# Substitutions in a minibinder against a multi-ubiquitin domain-containing protein

The target is a multi-ubiquitin domain-containing protein from Alphaproteobacteria.

Target sequence: MRELVDENPGNGPEDSRSAAPFVIDVADETFAFRRLPFDDPEVTAAQIAEAFGAHPLDQFKILQQLASGEIETKRPTETTDLREPGRERFFVVRSDRTFGFTVDGLSLEWPLPTIRGDHLRELARATDDHELVRVTPDGFEPVEDDETVSFTLAGTEEFRLEQRPDTVTVTYREDPFELERRVWTTEELMQVFGVPAGYKLDLIRPDGEFKELKPGQKIKVREGMAFTSHVPAGQSS

Starting binder: MRRRRYGGDLTEEELDFLMTAFRVIMRASGSPRRLRRNLRRFLRNLRRDMPGRSDAFLEAAERMAEEILEELR

Predicted structure:
């Protein structure tokens, strides 16, 4: 048996410059990410900010969110190797400072004194089954998506991601009820609470508002909701 | 708040409604100023949203709110 000499062409057509461009996601404080392509896999923070349109550069903070979830401020001369996964998200924001905080013990930074709650959830990488809470001396306070969260220059705000429970506790009159965390109808709630026929179900708000729930109304039950009922005026007792 | 103090002409349902609402407001109001505001808002909403209720019902609600506010003095 004779093996033929295999003539591999001496022209191995390999040109690393013809590789697909490296793409990163860059946003300002609005979290409106733009995809920015780079031909060179090693880029400086200044190159990222320039491609984003940050002029003059010294008025901007450049932040990278690492694979760990931590956020680092990048000096303009610092390089990032875009070949490594988890290196593709940056923020370029007009600011002269950063505010430190933590989420589950991880160090994060933000270059403005405020952030929207939904943006903070995104920085924290919260999933739909987790609630973002602020740690205070009095316990945990939920961060709402449309809330404006404030940072201080002390830089010690502490947040946590807490798994949302499958049930919530609500009350009807004086009695607690454990309900599935879902959308309920007025009729389902009245049945569970044992509200007599002819009564109307009421939701009592802590600010002095109350609302009669309409037939067929859908209510997303939440921890601490308080219900009661009444007989419409003109009904005999 | 005790039923007998307010319930001369109130139905049991009316008393339970008021007791529930005031309990919720008192637990949630973290300052005397906020408590006064929330109680006054509740009383206005009662007059607006539950027309046709007896004078005894509205008077009982007002007395309960005043007693709550007096305890803050």
């Amino acid at each position: 048996m004779r093996e033929l000499v295999d003539e591999n062409p001496g022209n191995g057509p390999e040109d690393s410059r013809s590789a697909a461009p490296f793409v990163i996601d860059v946003a300002d404080e609005t979290f409106a990410f733009r995809r920015l392509p780079f031909d060179d896999p090693e880029v400086t923070a200044a190159q990222i900010a320039e491609a984003f349109g940050a002029h003059p550069l010294d008025q901007f903070k450049i932040l990278q969110q690492l694979a760990s979830g931590e956020i680092e401020t990048k000096r303009p001369t610092e390089t990032t190797d875009l070949r490594e996964p988890g290196r593709e998200r940056f923020f370029v924001v007009r600011s002269d400072r950063t505010f430190g905080f933590t989420v589950d013990g991880l160090s994060l930074e933000w270059p403005l004194p405020t952030i929207r709650g939904d943006h903070l959830r995104e920085l924290a990488r919260a999933t739909d089954d987790h609630e973002l809470v602020r740690v205070t001396p009095d316990g945990f306070e939920p961060v709402e998506d449309d809330e404006t969260v404030s940072f201080t220059l002390a830089g010690t705000e502490e947040f946590r991601l807490e798994q949302r429970p499958d049930t919530v506790t609500v009350t009807y009159r004086e009695d607690p009820f454990e309900l599935e965390r879902r959308v309920w109808t007025t009729e389902e709630l009245m049945q569970v609470f044992g509200v007599p026929a002819g009564y109307k179900l009421d939701l009592i708000r802590p600010d002095g508002e109350f609302k009669e729930l309409k037939p067929g109304q859908k209510i997303k039950v939440r921890e601490g909701m308080a219900f009661t009922s009444h007989v419409p005026a003109g009904q005999s007792s | 708040m005790r039923r007998r103090r307010y319930g001369g002409d109130l139905t049991e349902e009316e008393l339970d409604f008021l007791m529930t609402a005031f309990r919720v407001i008192m637990r949630a109001s973290g300052s005397p100023r906020r408590l006064r505001r929330n109680l006054r808002r509740f009383l206005r909403n009662l007059r607006r949203d539950m027309p046709g209720r007896s004078d005894a019902f509205l008077e009982a609600a007002e007395r309960m709110a005043e007693e709550i506010l007096e305890e803050l003095r």

The structures and binding effects described here all come from prediction, and none has been measured.

## T20->I

T20->I, in the binder's first helix, leaves predicted binding about the same. The threonine rests against target T228, and isoleucine keeps that contact while also reaching target R173. Elsewhere, binder V24 loses target P206 and binder R41 loses its hydrogen bond to the backbone of target D207, which may offset the addition. The starting design remains the working design.

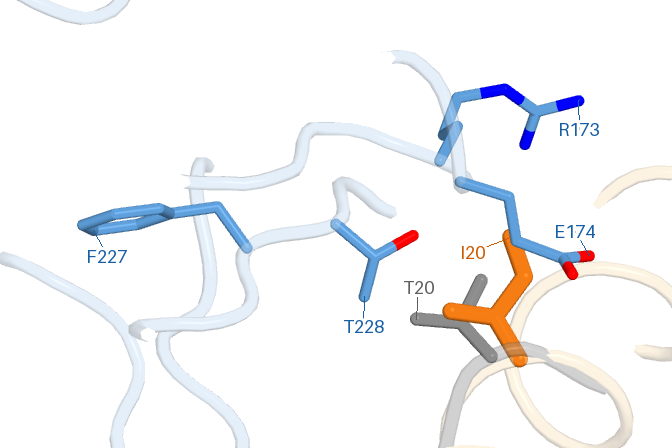
T20->I near target R173, E174, F227 and T228, with the old side chain in gray, the new one in orange and target residues in blue. In every panel, a dashed line is a polar contact in that particular model; the text goes by what most predictions agree on, which may be fewer bonds.

## I25->A

The I25->A mutant scores level with the working design and is not kept. Isoleucine, on the first helix, lies against target G208, whereas alanine only grazes target P206. Binder R41 gains a salt bridge to target E209 as a few nearby contacts lapse. A large side chain seems dispensable here.

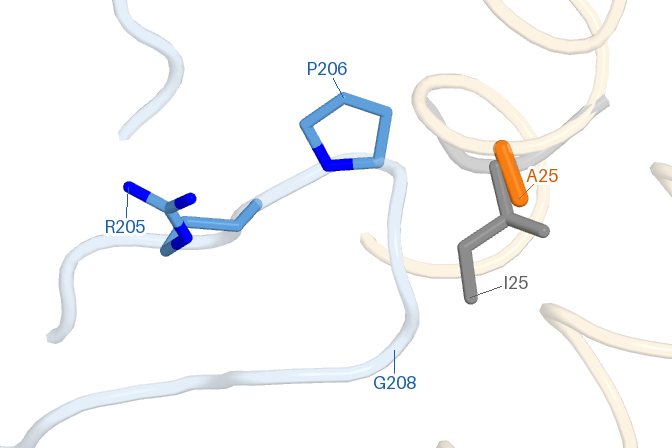
I25->A beside target R205, P206 and G208.

## I25->D

At the same position, I25->D is predicted to impair binding severely, and the mutant cannot be placed reliably on the target. Since alanine is tolerated, lost bulk is an unlikely cause. More probably, a carboxylate is costly to bury against the backbone around target G208, and aspartate's low helix propensity may add to the penalty.

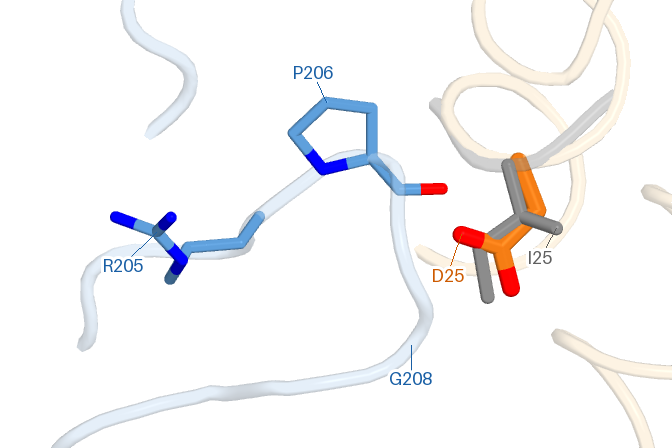
I25->D overlaid on the earlier design's pose, near target R205, P206 and G208.

## F42->L

F42->L, in the second helix, underperforms in silico. Leucine touches the same target residues as phenylalanine, G208 and F210, but presumably covers them less well than a flat ring. Farther away, binder M50 loses target H230 and binder R53 loses its hydrogen bond to the backbone of target V231. F42 stays.

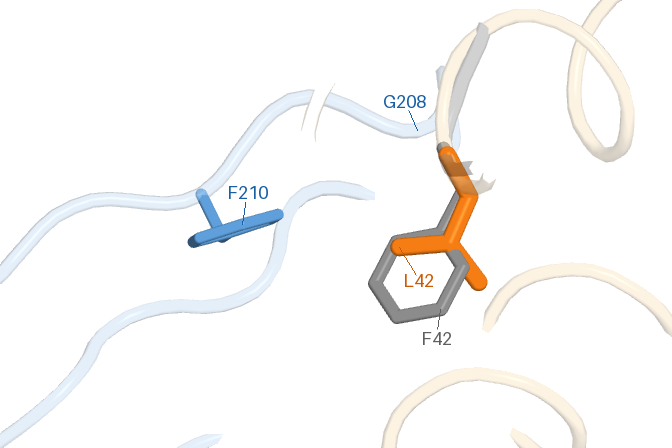
F42->L against target G208 and F210, with the old binder overlaid on the new pose.

## A21->Q

A large predicted loss follows A21->Q, and no dependable binding mode emerges. The alanine, on the first helix, sits directly against target I204. Its methyl group probably fills the available room, leaving nowhere for a long side chain with a polar amide to go.

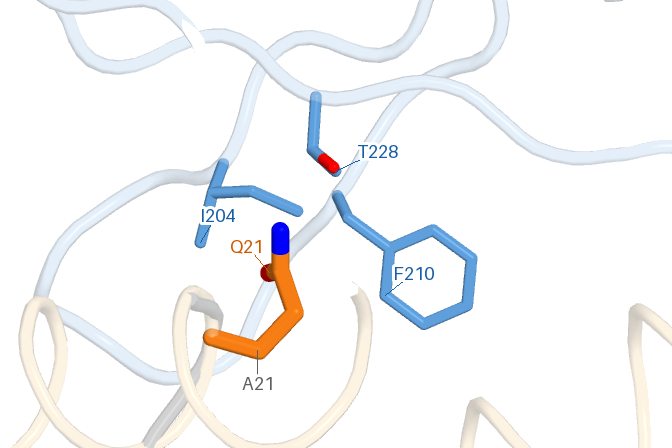
A21->Q superposed on the earlier design's pose, with target I204, F210 and T228.

## F17->L

The F17->L mutant scores far below the working design. From the first helix, the phenylalanine spans target D202, I204, F210 and T228 on the target's strands. With leucine, the placement of the binder becomes uncertain, which suggests that hydrophobicity alone cannot replace the breadth of an aromatic ring.

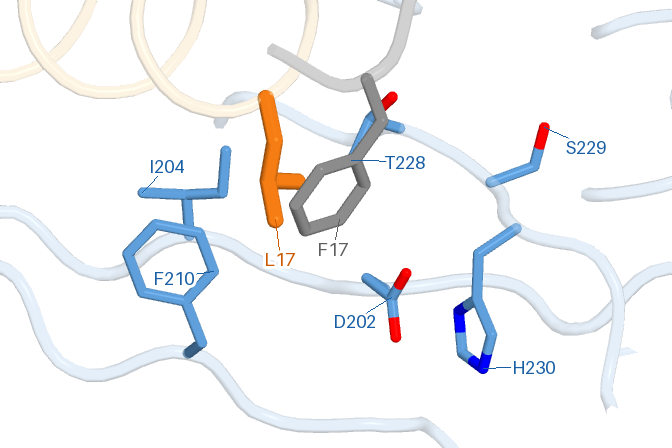
F17->L among target D202, I204, F210, T228, S229 and H230.

## T20->A

T20->A is predicted to impair binding. Alanine only brushes target R173, I204 and T228, where threonine makes firm contact with T228, and binder F17 also loses target I204. Given that isoleucine is tolerated, the missing bulk seems to matter more than the missing hydroxyl.

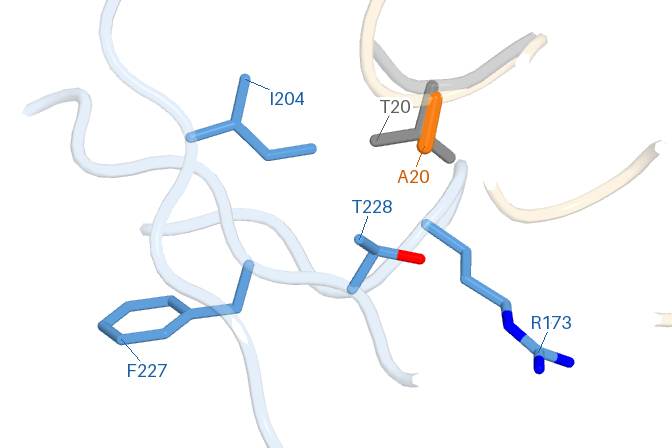
T20->A facing target R173, I204, F227 and T228.

## F17->I

F17->I underperforms by a wide margin in silico and yields no trustworthy complex. Isoleucine is compact and branches near the backbone, so it probably cannot cover the surface between target D202, I204, F210 and T228. The result with leucine points the same way, and the working design keeps its ring.

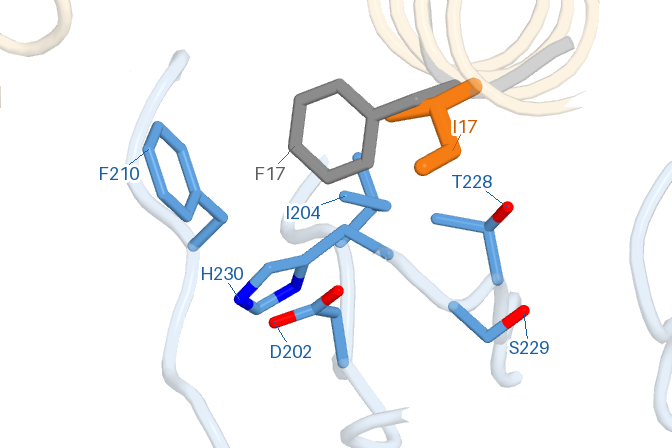
F17->I laid over the earlier design's pose, with target D202, I204, F210, T228, S229 and H230.

## M26->E

M26->E makes no appreciable difference to predicted binding. Although the position is on the first helix, neither methionine nor glutamate holds a lasting contact with the target, which likely explains why a new charge is tolerated. The substitution is not carried forward.

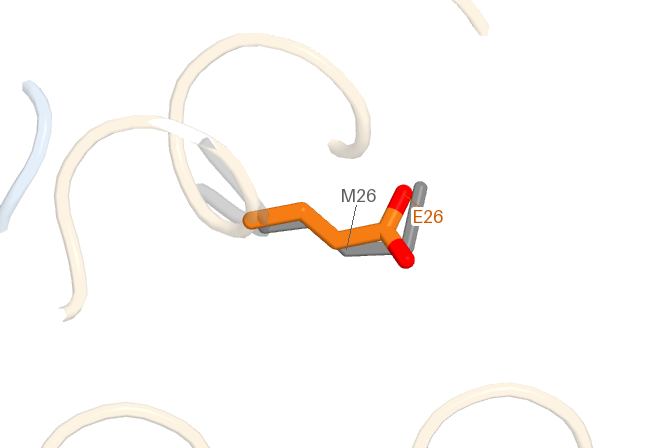
M26->E, with no target residue close enough to be drawn.

## F42->Y

With F42->Y the predicted loss is large, and the model no longer settles on a pose. Tyrosine adds only a hydroxyl to the ring that lies against target G208 and F210, and that group may clash or be buried without a partner. Together with leucine, this suggests a site closely fitted to phenylalanine.

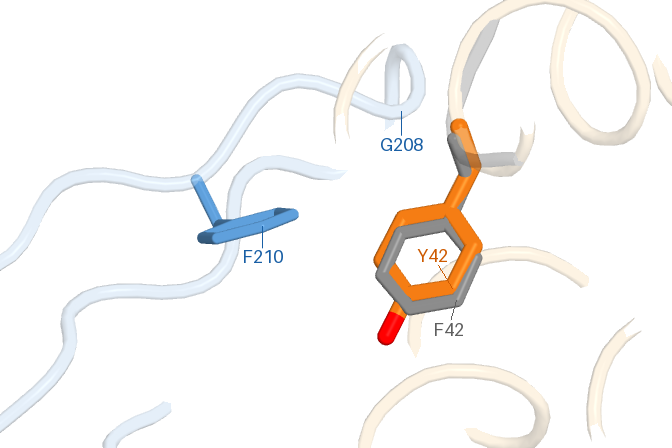
F42->Y placed on the earlier design's pose, next to target G208 and F210.

## D16->E

D16->E, on the first helix, is predicted to improve binding. The aspartate lies against target R173 and forms a salt bridge with it. Glutamate keeps the contact but not the bridge, and comes close to the like charge of target E174, while binder M50 loses target F210. These contacts do not explain the gain, though glutamate's better helix propensity could contribute. This mutant becomes the working design.

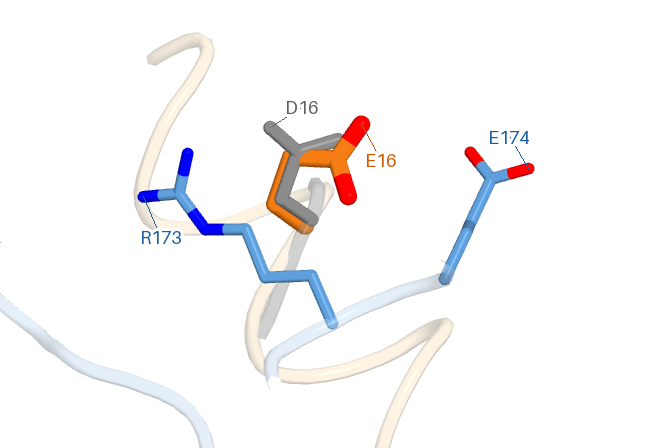
D16->E beside target R173 and E174.

## L46->Y

L46->Y, in the second helix, scores below the new working design. Both side chains touch target F210, and binder M50 regains its own contact there. However, binder E13 loses target V231, binder V24 loses target A226, and binder N38 loses its hydrogen bond to the backbone of target P206. The larger ring may nudge the binder out of register, and leucine is retained.

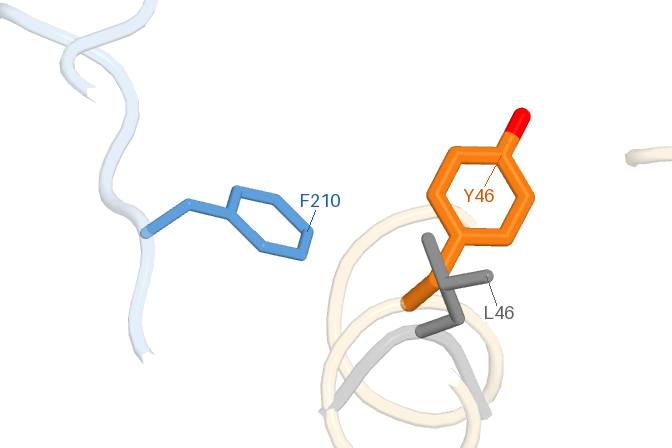
L46->Y against target F210.

## F42->Y

Made this time with E16 in place, F42->Y again scores far below the working design. No reliable pose is found to replace the one in which phenylalanine meets target G208 and F210. The extra hydroxyl appears just as hard to accommodate in this background.

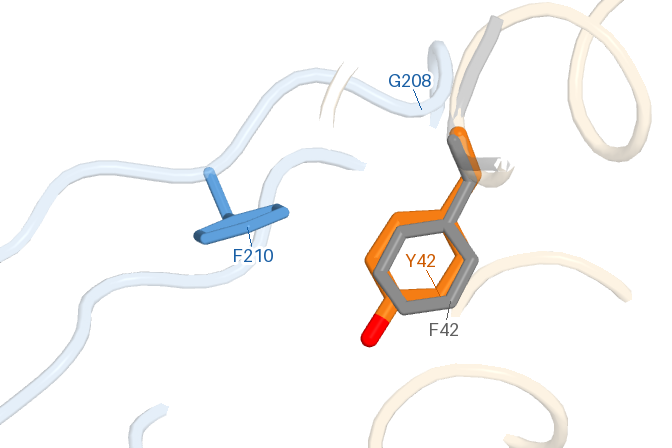
F42->Y superposed on the earlier design's pose, with target G208 and F210.

## E13->R, V24->L and L46->I

Combining E13->R, V24->L and L46->I is predicted to impair binding greatly, and the binder shifts on the target. On the first helix, arginine only skims target Y199 and V231, where glutamate sat against V231. Leucine at 24 keeps target I204 and A226 but trades P206 for T228. On the second helix, isoleucine at 46 lets go of target F210.

Binder E16, F17 and T20 also lose their contacts with target R173, D202 and T228, respectively. The damage cannot be assigned to any one substitution, and none is kept.

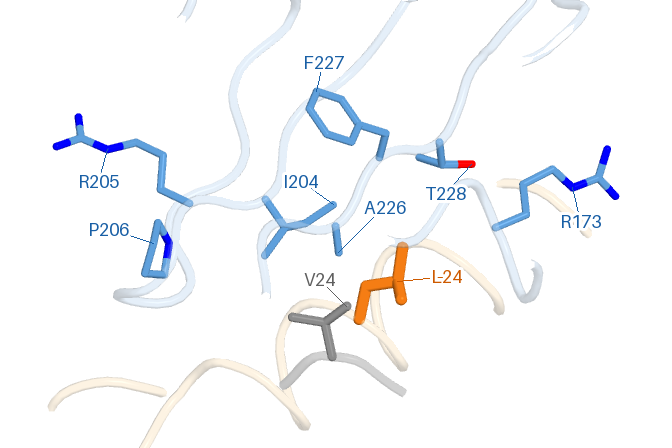
V24->L amid target R173, I204, R205, P206, A226, F227 and T228.

## F17->W, T20->I and G52->D

The mutant carrying F17->W, T20->I and G52->D outperforms the working design in silico. Tryptophan keeps the phenylalanine's partners, reaches target H230 and hydrogen-bonds to target D202, a bond that the indole NH can supply and a phenyl ring cannot. Isoleucine extends the contact at 20 from target T228 to R173 and E174. In the loop after the second helix, aspartate at 52 barely reaches target A233, as did glycine. Binder E16 now meets target R173 through a salt bridge, and binder M50 returns to target F210.

Tryptophan is a plausible contributor, since T20->I alone was neutral in the starting design, but it is never tested by itself. All three substitutions enter the working design.

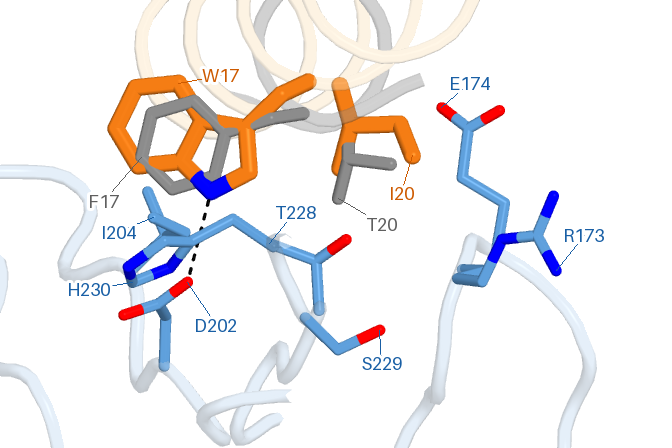
F17->W and T20->I with target R173, E174, D202, I204, T228, S229 and H230.

## A28->G

A28->G, late in the first helix, brings a predicted gain and is carried forward. Alanine presses against target P206, whereas glycine makes only glancing contact. Removing the methyl group might ease crowding against this target loop, but no new interaction accounts for the improvement.

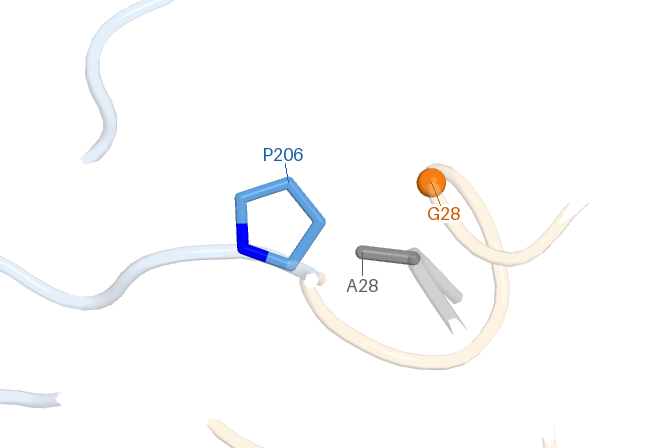
A28->G next to target P206.

## I20->S

I20->S underperforms the working design in silico. Serine keeps target T228 but gives up R173 and E174, and binder E16 loses its salt bridge to R173. New contacts from binder E13 to target V231 and from binder W17 to target H230 evidently do not compensate. As with alanine, a small side chain seems to underfill a site that suits the β-branched threonine and isoleucine. I20 stays.

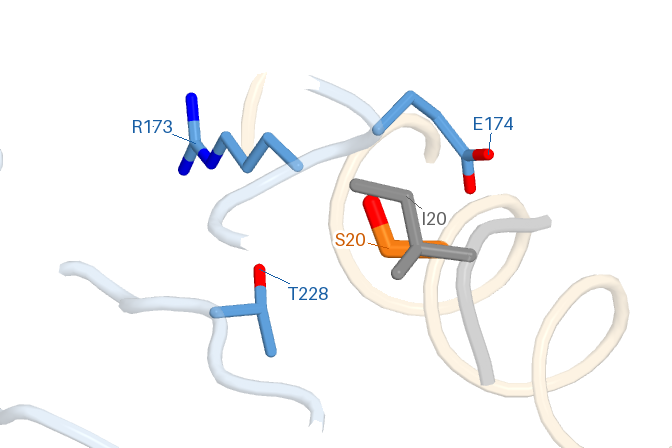
I20->S near target R173, E174 and T228.

## The resulting design

The best design carries D16->E, F17->W, T20->I, A28->G and G52->D. It scores far above the starting binder, with a confidently predicted interface.

Final binder: MRRRRYGGDLTEEELEWLMIAFRVIMRGSGSPRRLRRNLRRFLRNLRRDMPDRSDAFLEAAERMAEEILEELR

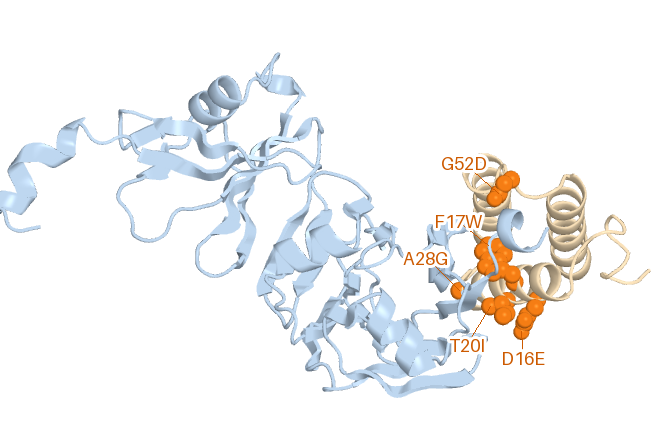
The whole final complex, with the target in pale blue, the binder in pale orange and the side chains that differ from the start as orange spheres.

## What this target wants from a binder

The predictions favor close, largely nonpolar coverage of target I204, F210 and T228. Binder position 17 needs a broad aromatic ring, phenylalanine or a tryptophan that can also bond to target D202. Position 20 prefers a β-branched side chain, and 21 is best left as alanine against target I204, with V24 alongside. On the second helix, F42 and L46 are the favored partners for target F210. Near target P206, glycine is preferred to alanine at 28, while 25 accepts isoleucine or alanine.

Polar contacts surround this core in the model. Binder E16 pairs with target R173, and binder R23 and R27 with target E174. Binder N38, R41 and N45 hydrogen-bond to the target backbone from P206 to G208, and binder R53 to that of V231. Apart from position 16, where glutamate is favored, these are not tested by substitution.

The predictions argue against leucine or isoleucine at 17, alanine or serine at 20, glutamine at 21, aspartate at 25, leucine or tyrosine at 42, and tyrosine at 46. Where the binder lies tight against this target, even an added hydroxyl can carry a large predicted cost.